# Fitting a nanobody to a four helix bundle, swap by swap

Our target is a four helix bundle protein from Bacteroides sp.: MMQNFEKLEVWQQARILVNDIYAITREFPEEERYGLTPQLRRAAISISSNIAEGAGRVSPKDQKHFFTMAFGSIYEVLSQIILSFDLGFINEDILQKIRTQIKTISGQLACLSSYIDKKINNSTPKP

Our starting binder is this nanobody: QVQLQESGGGLVQAGGSLRLSCAASGNKSGIRLMGWYRQAPGKEREFVAAIFRRGLTFYADSVKGRFTISRDNAKNTVYLQMNSLKPEDTAVYYCASAKGRYWGQGTQVTVSS

Co-folded model of the target and the binder:
């Protein structure tokens, strides 16, 4: 039985990004085992984890909180993959592939966030 | 210091195949990320394919499914198998290391219609 988050396209795209980040970072120098390798992996996993947790929350404010954290992790991955390019661990074309994946996930997450904002506005009583 | 030497270019009819080689020398530890780029007359250099030491590969959309990059780490050599060649594949093909720190001299590939 698939859970609700498993049906979300944005979670499936985040899942693909996690696999890609693991494949890329497996090729990083051994010196990075306590550097960019674990940081990129943790940031990438945090995207999928926060999407899954937000999808499972009942309160729209709780959902929004987790989707906001997922956005933060997206930018963390982007920052770290740019640094990986600067350090010569990947080339520009690999960087562009990851940028495209991030843009897709960001756009899908923004759509979910807008929907949740409408629910918050409808459920929040006026003072 | 690393030197990269390409070979295998030439003239081929559309639909044909060529196999390019890039031998790396001067560094026994090997190069982690190797790639192929190409430049047609009057155009900017563009990415073709890349391969990591452990075999992870990446391809430009324009060549995906027709070109295959591979490497033999024991020989420090990277290969580009080019199938179903088209006139638009005509270019000088360059082998390069990550971020272009080391480049080969280039090998001409000409695909006639």
């Amino acid at each position: 039985m698939m859970q609700n988050f498993e049906k979300l396209e944005v979670w499936q795209q985040a899942r693909i990004l996690v696999n890609d980040i693991y494949a890329i970072t497996r090729e990083f120098p051994e010196e990075e085992r306590y550097g960019l390798t674990p940081q990129l992996r943790r940031a990438a996993i945090s995207i999928s984890s926060n999407i899954a947790e937000g999808a499972g929350r009942v309160s729209p404010k709780d959902q929004k909180h987790f989707f906001t954290m997922a956005f933060g992790s997206i930018y963390e991955v982007l920052s770290q993959i740019i640094l990986s390019f600067d350090l010569g661990f990947i080339n520009e074309d690999i960087l562009q592939k990851i940028r495209t994946q991030i843009k897709t996930i960001s756009g899908q997450l923004a759509c979910l966030s807008s929907y949740i904002d409408k629910k918050i506005n409808n459920s929040t009583p006026k003072p | 210091q690393v030197q990269l030497q390409e070979s295998g270019g030439g003239l081929v009819q559309a639909g044909g195949s060529l196999r390019l080689s890039c031998a790396a020398s001067g560094n026994k530890s090997g190069i982690r990320l190797m790639g192929w780029y190409r430049q047609a007359p009057g155009k900017e250099r563009e990415f073709v394919a890349a391969i990591f030491r452990r075999g992870l590969t990446f391809y430009a959309d324009s060549v995906k499914g027709r070109f295959t990059i591979s490497r033999d780490n024991a020989k420090n050599t990277v290969y580009l198998q080019m199938n179903s060649l088209k006139p638009e594949d005509t270019a000088v093909y360059y082998c390069a290391s990550a971020k272009g720190r080391y480049w080969g001299q280039g090998t001409q590939v000409t695909v006639s219609s």

Let's look at the site. It joins two stretches of the target, A23 to P29 and F85 to K97, each part helix and part loop. Hydrophobic side chains such as I24, I90 and I94 lie among charged ones such as R26, E27 and D93. The nanobody meets them with its three binding loops, CDR1 to CDR3, and a little of its framework.

We number sequentially along each chain, without an antibody scheme. Every verdict on binding comes from a predicted interface: structures and outcomes alike are computed, not measured. Each round changes the best design so far, which we'll call the incumbent.

## Round 1: Positions 33 and 56

Once we swap L to W at position 33 and L to V at position 56, the binder is predicted to grip far more loosely than the starting design. In CDR1, L33 rests against the target's I90, N91 and I94, while in CDR2, L56 covers the target's A23, I24 and E27. With one enlarged and the other shortened, no reliable pose emerges, and this round can't divide the blame.

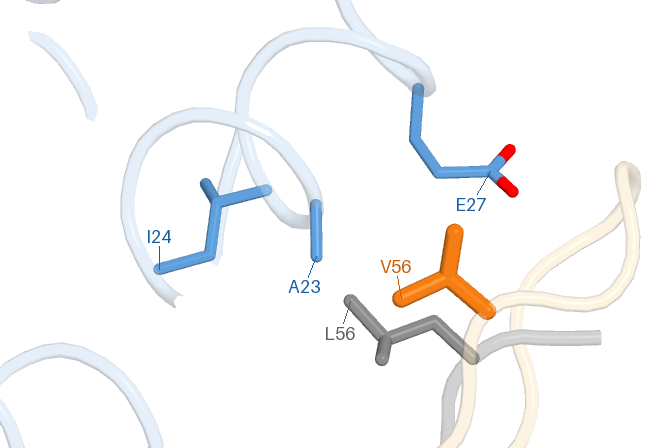
L to V at position 56 beside target A23, I24 and E27, with the old side chain gray, the new one orange and the target's residues blue. Here and below, any dashes link polar atoms that lie close in one sampled model; the discussion ignores those that don't recur across predictions.

## Round 2: Positions 32 and 53

The variant with R to G at position 32 and R to T at position 53 is one to drop, with far worse predicted binding. The binder's R32 lies against target P29 and hydrogen-bonds to the backbone of target E27, a residue its R53 only grazes. The variant can't be placed with confidence. R32 has more to lose, but neither swap is isolated here.

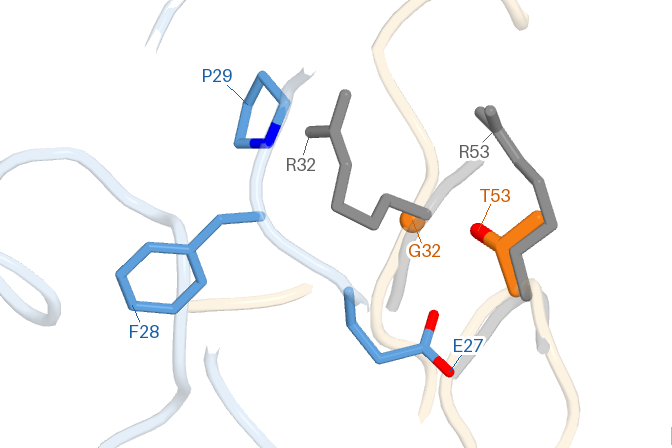
R to G at position 32 and R to T at position 53, near target E27, F28 and P29.

## Round 3: Position 52

Relative to the incumbent, F to R at position 52 greatly weakens the predicted association. This CDR2 ring sits against the target's E27, I90 and I94, and with arginine the pose becomes uncertain. You might hope for a salt bridge to that glutamate, but pressing a charge against two isoleucines probably costs too much.

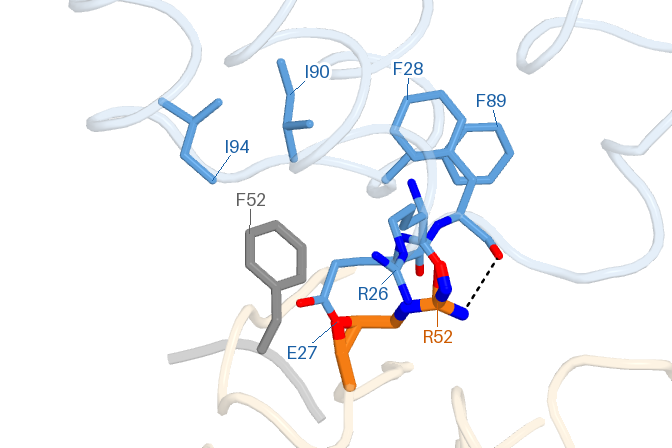
F to R at position 52, among target residues including E27, I90 and I94.

## Round 4: Position 33

With L to F at position 33, the binder is expected to hold the target more loosely than the incumbent does. The ring keeps leucine's contacts with target I90 and N91 but loses I94. Elsewhere, the binder's F58 comes off target I24, although its R53 gains a backbone hydrogen bond to target E27. A broad, flat ring may disturb packing that suits the smaller leucine.

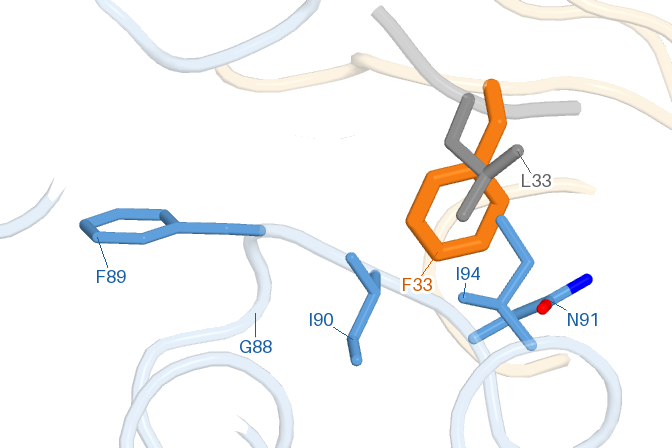
L to F at position 33, with target residues including I90, N91 and I94.

## Round 5: Position 52

Next is F to H at position 52, which we discard: it is predicted to bind far worse. Phenylalanine's packing against target E27, I90 and I94 gives way to no dependable arrangement. Histidine is aromatic too, but smaller and more polar, so a ring alone seems insufficient.

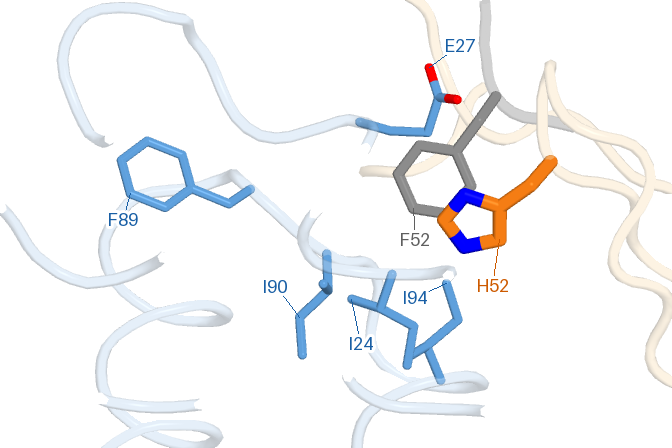
F to H at position 52, with target I24, E27, F89, I90 and I94.

## Round 6: Position 54

Compared with the incumbent, R to E at position 54 sharply weakens the modelled association. In CDR2, R54 leans on target E27 and hydrogen-bonds to it through its own backbone. It also sits near the target's positive R26, so reversing the charge sounds attractive. Yet the variant finds no convincing pose, perhaps because the new acid is repelled by E27.

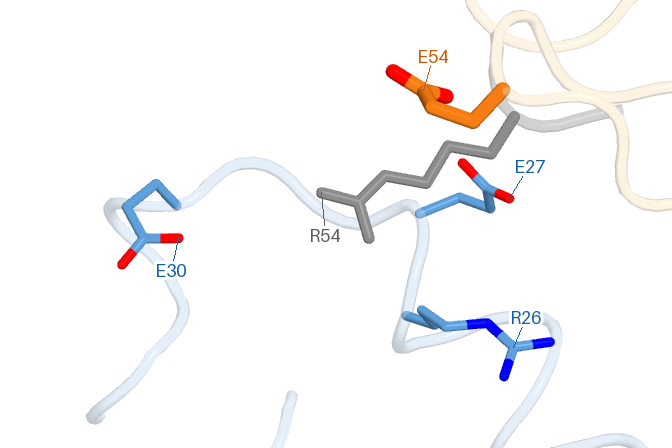
R to E at position 54, near target R26, E27 and E30.

## Round 7: Position 32

Once R to N at position 32 is made, the computed grip is looser than the incumbent's. Arginine contacts target P29 and the backbone of E27; with asparagine, the placement is too uncertain to read. Asparagine can still make hydrogen bonds, so what's missing may be arginine's reach or charge.

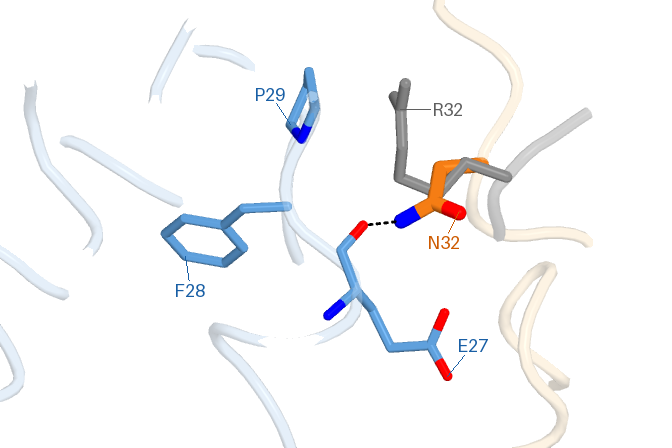
R to N at position 32, beside target E27, F28 and P29.

## Round 8: Position 52

The F to L variant at position 52 goes out, predicted to bind far worse. Leucine is hydrophobic, yet it yields no trustworthy pose in place of the ring's contacts with target E27, I90 and I94. Taken with arginine and histidine, this suggests the spot needs phenylalanine's size and shape as well as its greasiness.

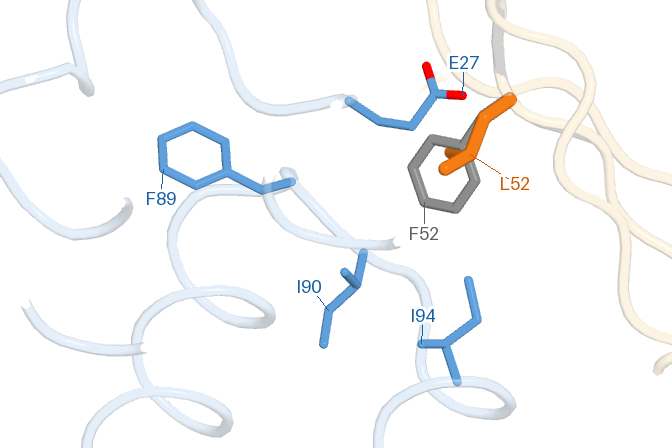
F to L at position 52, laid onto the earlier design's pose, with target E27, F89, I90 and I94.

## Round 9: Positions 53 and 101

Against the incumbent, R to L at position 53 together with R to E at position 101 strengthens the predicted association, and we carry both forward. Position 53 only brushes target E27 before and after, and position 101, in CDR3, has no lasting contact either way. The binder's K99 even loses its packing against target F85. The contacts don't explain this gain, and we can't credit either swap alone.

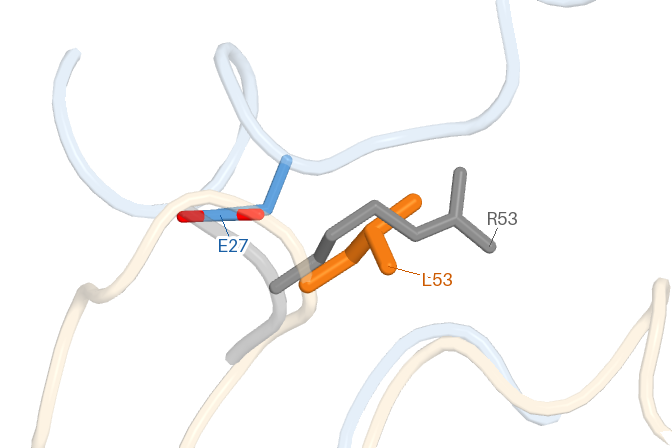
R to L at position 53, beside target E27.

## Round 10: Position 56

Make L to V at position 56 by itself, and the binder is predicted to grip far more loosely than our new incumbent. Valine still touches target A23 and E27 and keeps a backbone hydrogen bond to E27, but no longer reaches I24. New hydrogen bonds, from binder Y37 to target D93 and from binder R54 to the backbone of target R26, don't compensate. Valine is one carbon shorter, and that reach appears to matter.

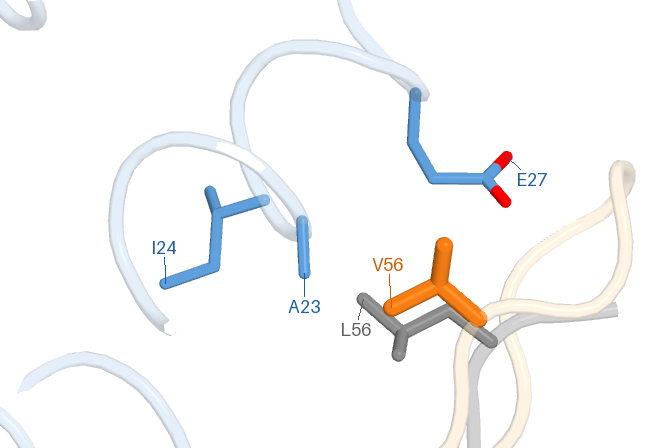
L to V at position 56, against target A23, I24 and E27.

## Round 11: Positions 54 and 56

The variant pairing R to Y at position 54 with L to S at position 56 is dropped, as its computed binding is far worse. Both original residues pack against target E27, with L56 also covering A23 and I24; afterward, there is no credible pose. Small, polar serine is a plausible culprit given the valine result, though tyrosine may contribute.

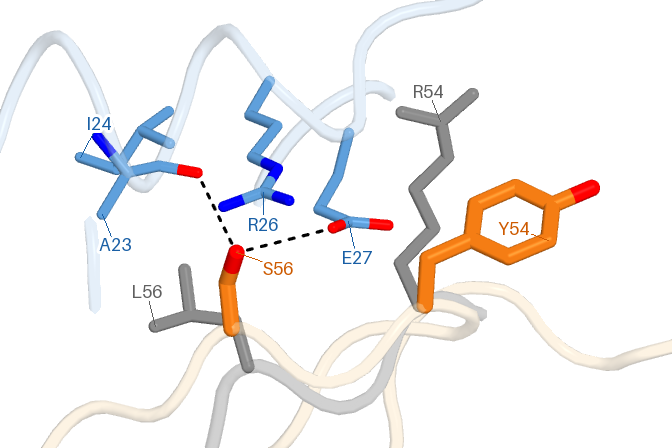
L to S at position 56 and R to Y at position 54, with target A23, I24, R26 and E27.

## Round 12: Position 98

Relative to the incumbent, A to G at position 98 strengthens the modelled association, so it stays. This CDR3 alanine skims target G88 and N91, and glycine skims only N91. Next door, the binder's K99 shifts its packing from target G88 to F85. Glycine's backbone freedom may let the loop settle more comfortably.

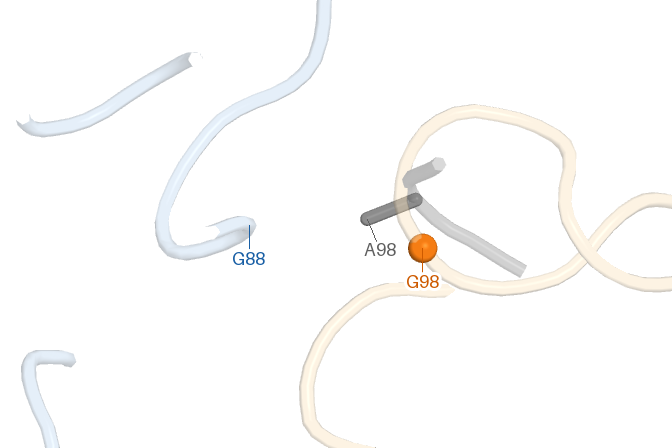
A to G at position 98, near target G88.

## Round 13: Position 29

Once we swap S to D at position 29, the binder is expected to grip more tightly than the incumbent, and it takes over. Neither residue makes steady contact with the target from this CDR1 position, and the binder's R32 loses its hydrogen bond to the backbone of target E27. The contacts leave the improvement unexplained, though they suggest that bond is dispensable.

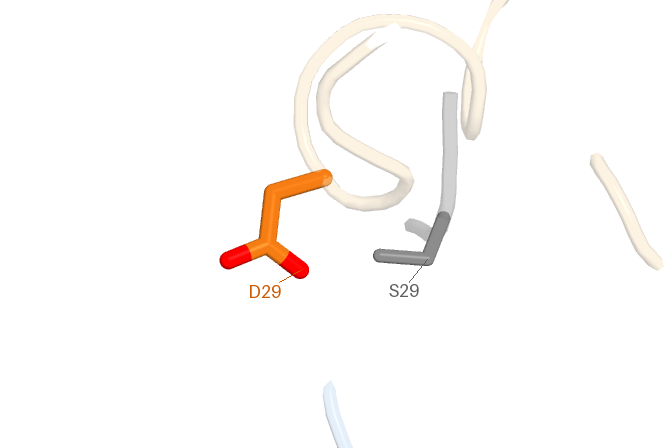
S to D at position 29, with the old binder laid onto the new pose and no target residue close enough to draw.

## Round 14: Positions 53 and 54

The variant with L to T at position 53 and R to L at position 54 is set aside, with worse predicted binding. Both positions keep their backbone hydrogen bonds to target E27. The new L54 touches target R26 as well as E27, and the binder's R32 regains its bond to E27's backbone. So added contacts need not mean a better design, and these don't tell us which swap hurts.

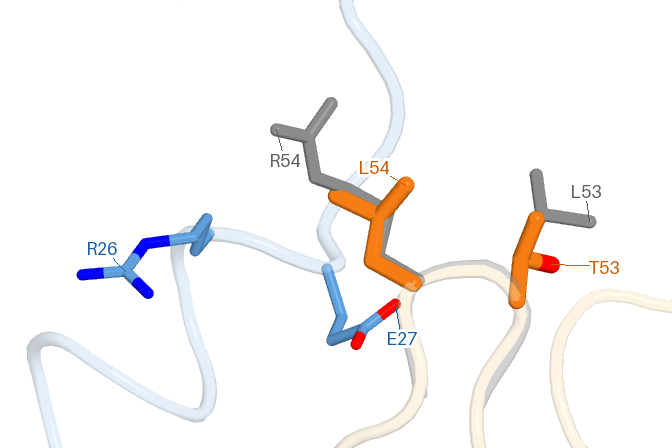
R to L at position 54 and L to T at position 53, beside target R26 and E27.

## Round 15: Positions 30 and 31

Next to the incumbent, G to R at position 30 with I to L at position 31 leaves the predicted association about the same, so we adopt neither. These CDR1 positions have no stable target contact before or after. Hydrogen bonds appear from binder R32 to the backbones of target E27 and F28, and from binder R54 to that of target R26, without evident benefit.

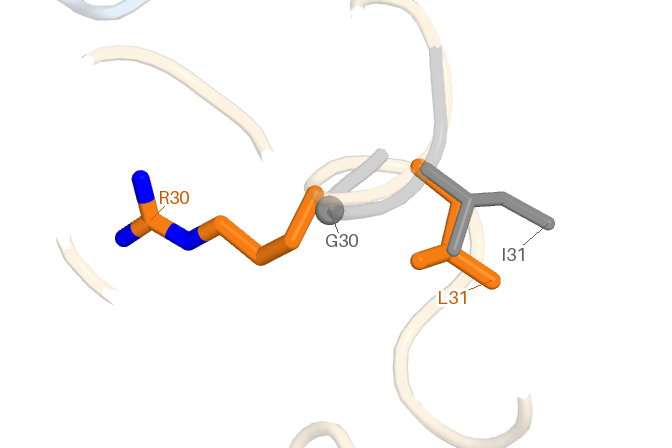
G to R at position 30 and I to L at position 31, with no target residue near enough to show.

## Round 16: Positions 32 and 56

With R to N at position 32 and L to D at position 56, the modelled grip is far looser than the incumbent's. Arginine's contact with target P29 and leucine's with A23, I24 and E27 give way to an unreliable pose. We've seen this asparagine hurt alone, and aspartate probably adds to the harm by putting an acid between hydrophobic residues and a glutamate.

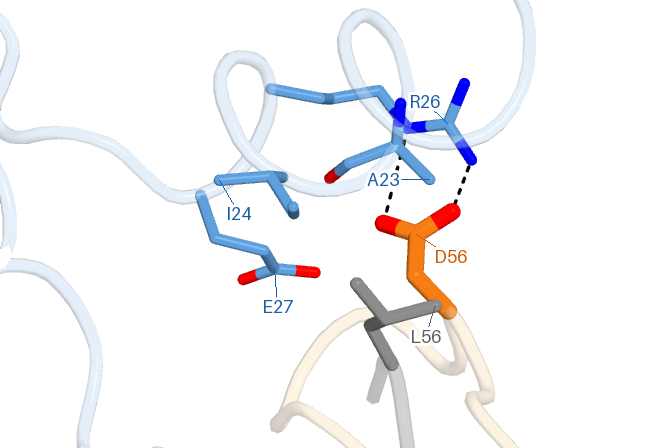
L to D at position 56, with target A23, I24, R26 and E27.

## Round 17: Position 34

The M to I variant at position 34 brings no real gain or loss in predicted binding, and the incumbent stands. Although it neighbours the binder's L33, neither side chain steadily touches the target, which may be why this conservative swap is tolerated.

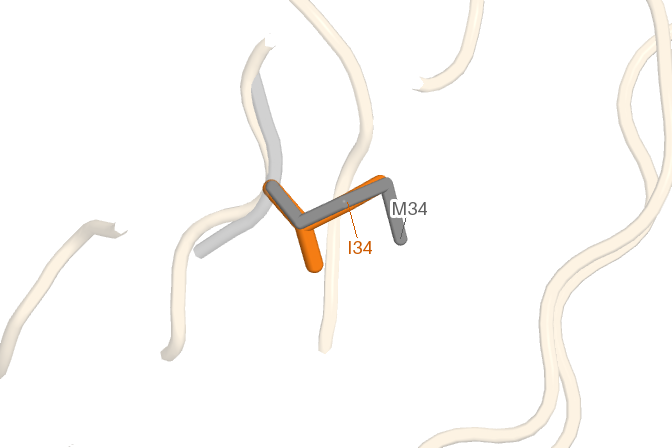
M to I at position 34, with no target residue close enough to appear.

## What this target wants

Our best design carries S to D at position 29, R to L at 53, A to G at 98 and R to E at 101. It has a confidently modelled interface and is predicted to bind far better than the start.

Here is its sequence: QVQLQESGGGLVQAGGSLRLSCAASGNKDGIRLMGWYRQAPGKEREFVAAIFLRGLTFYADSVKGRFTISRDNAKNTVYLQMNSLKPEDTAVYYCASGKGEYWGQGTQVTVSS

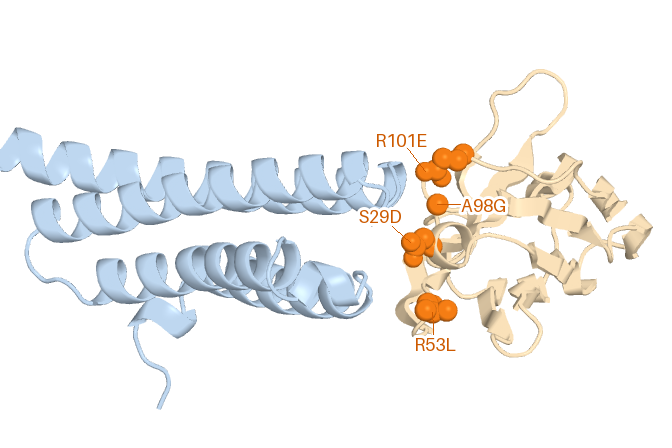
The whole final complex, with the target pale blue, the binder pale orange and the side chains that differ from the start as orange spheres.

The predictions favor a closely fitted hydrophobic centre. That means binder L33 against target I90, N91 and I94; binder F52 against target E27 and I94; and binder L56 reaching past target A23 to I24. The binder's F58, never swapped, extends this patch over target I24, I94 and K97.

Around that centre, the backbone of binder positions 53 to 56 hydrogen-bonds to target E27. The favored designs keep long, positive arginines at 32 and 54, against target P29 and E27 respectively. Two more untested binder residues complete the rim: F47 on target D93, and K99 on target F85, G88 and the backbone of D86.

The predictions argue against a bulky ring at 33, a smaller or polar replacement at 52, a shorter side chain at 32 or 56, and an acid at 54. They favor keeping the central side chains and exploring positions that touch the target lightly or not at all, since that is where every gain here arises.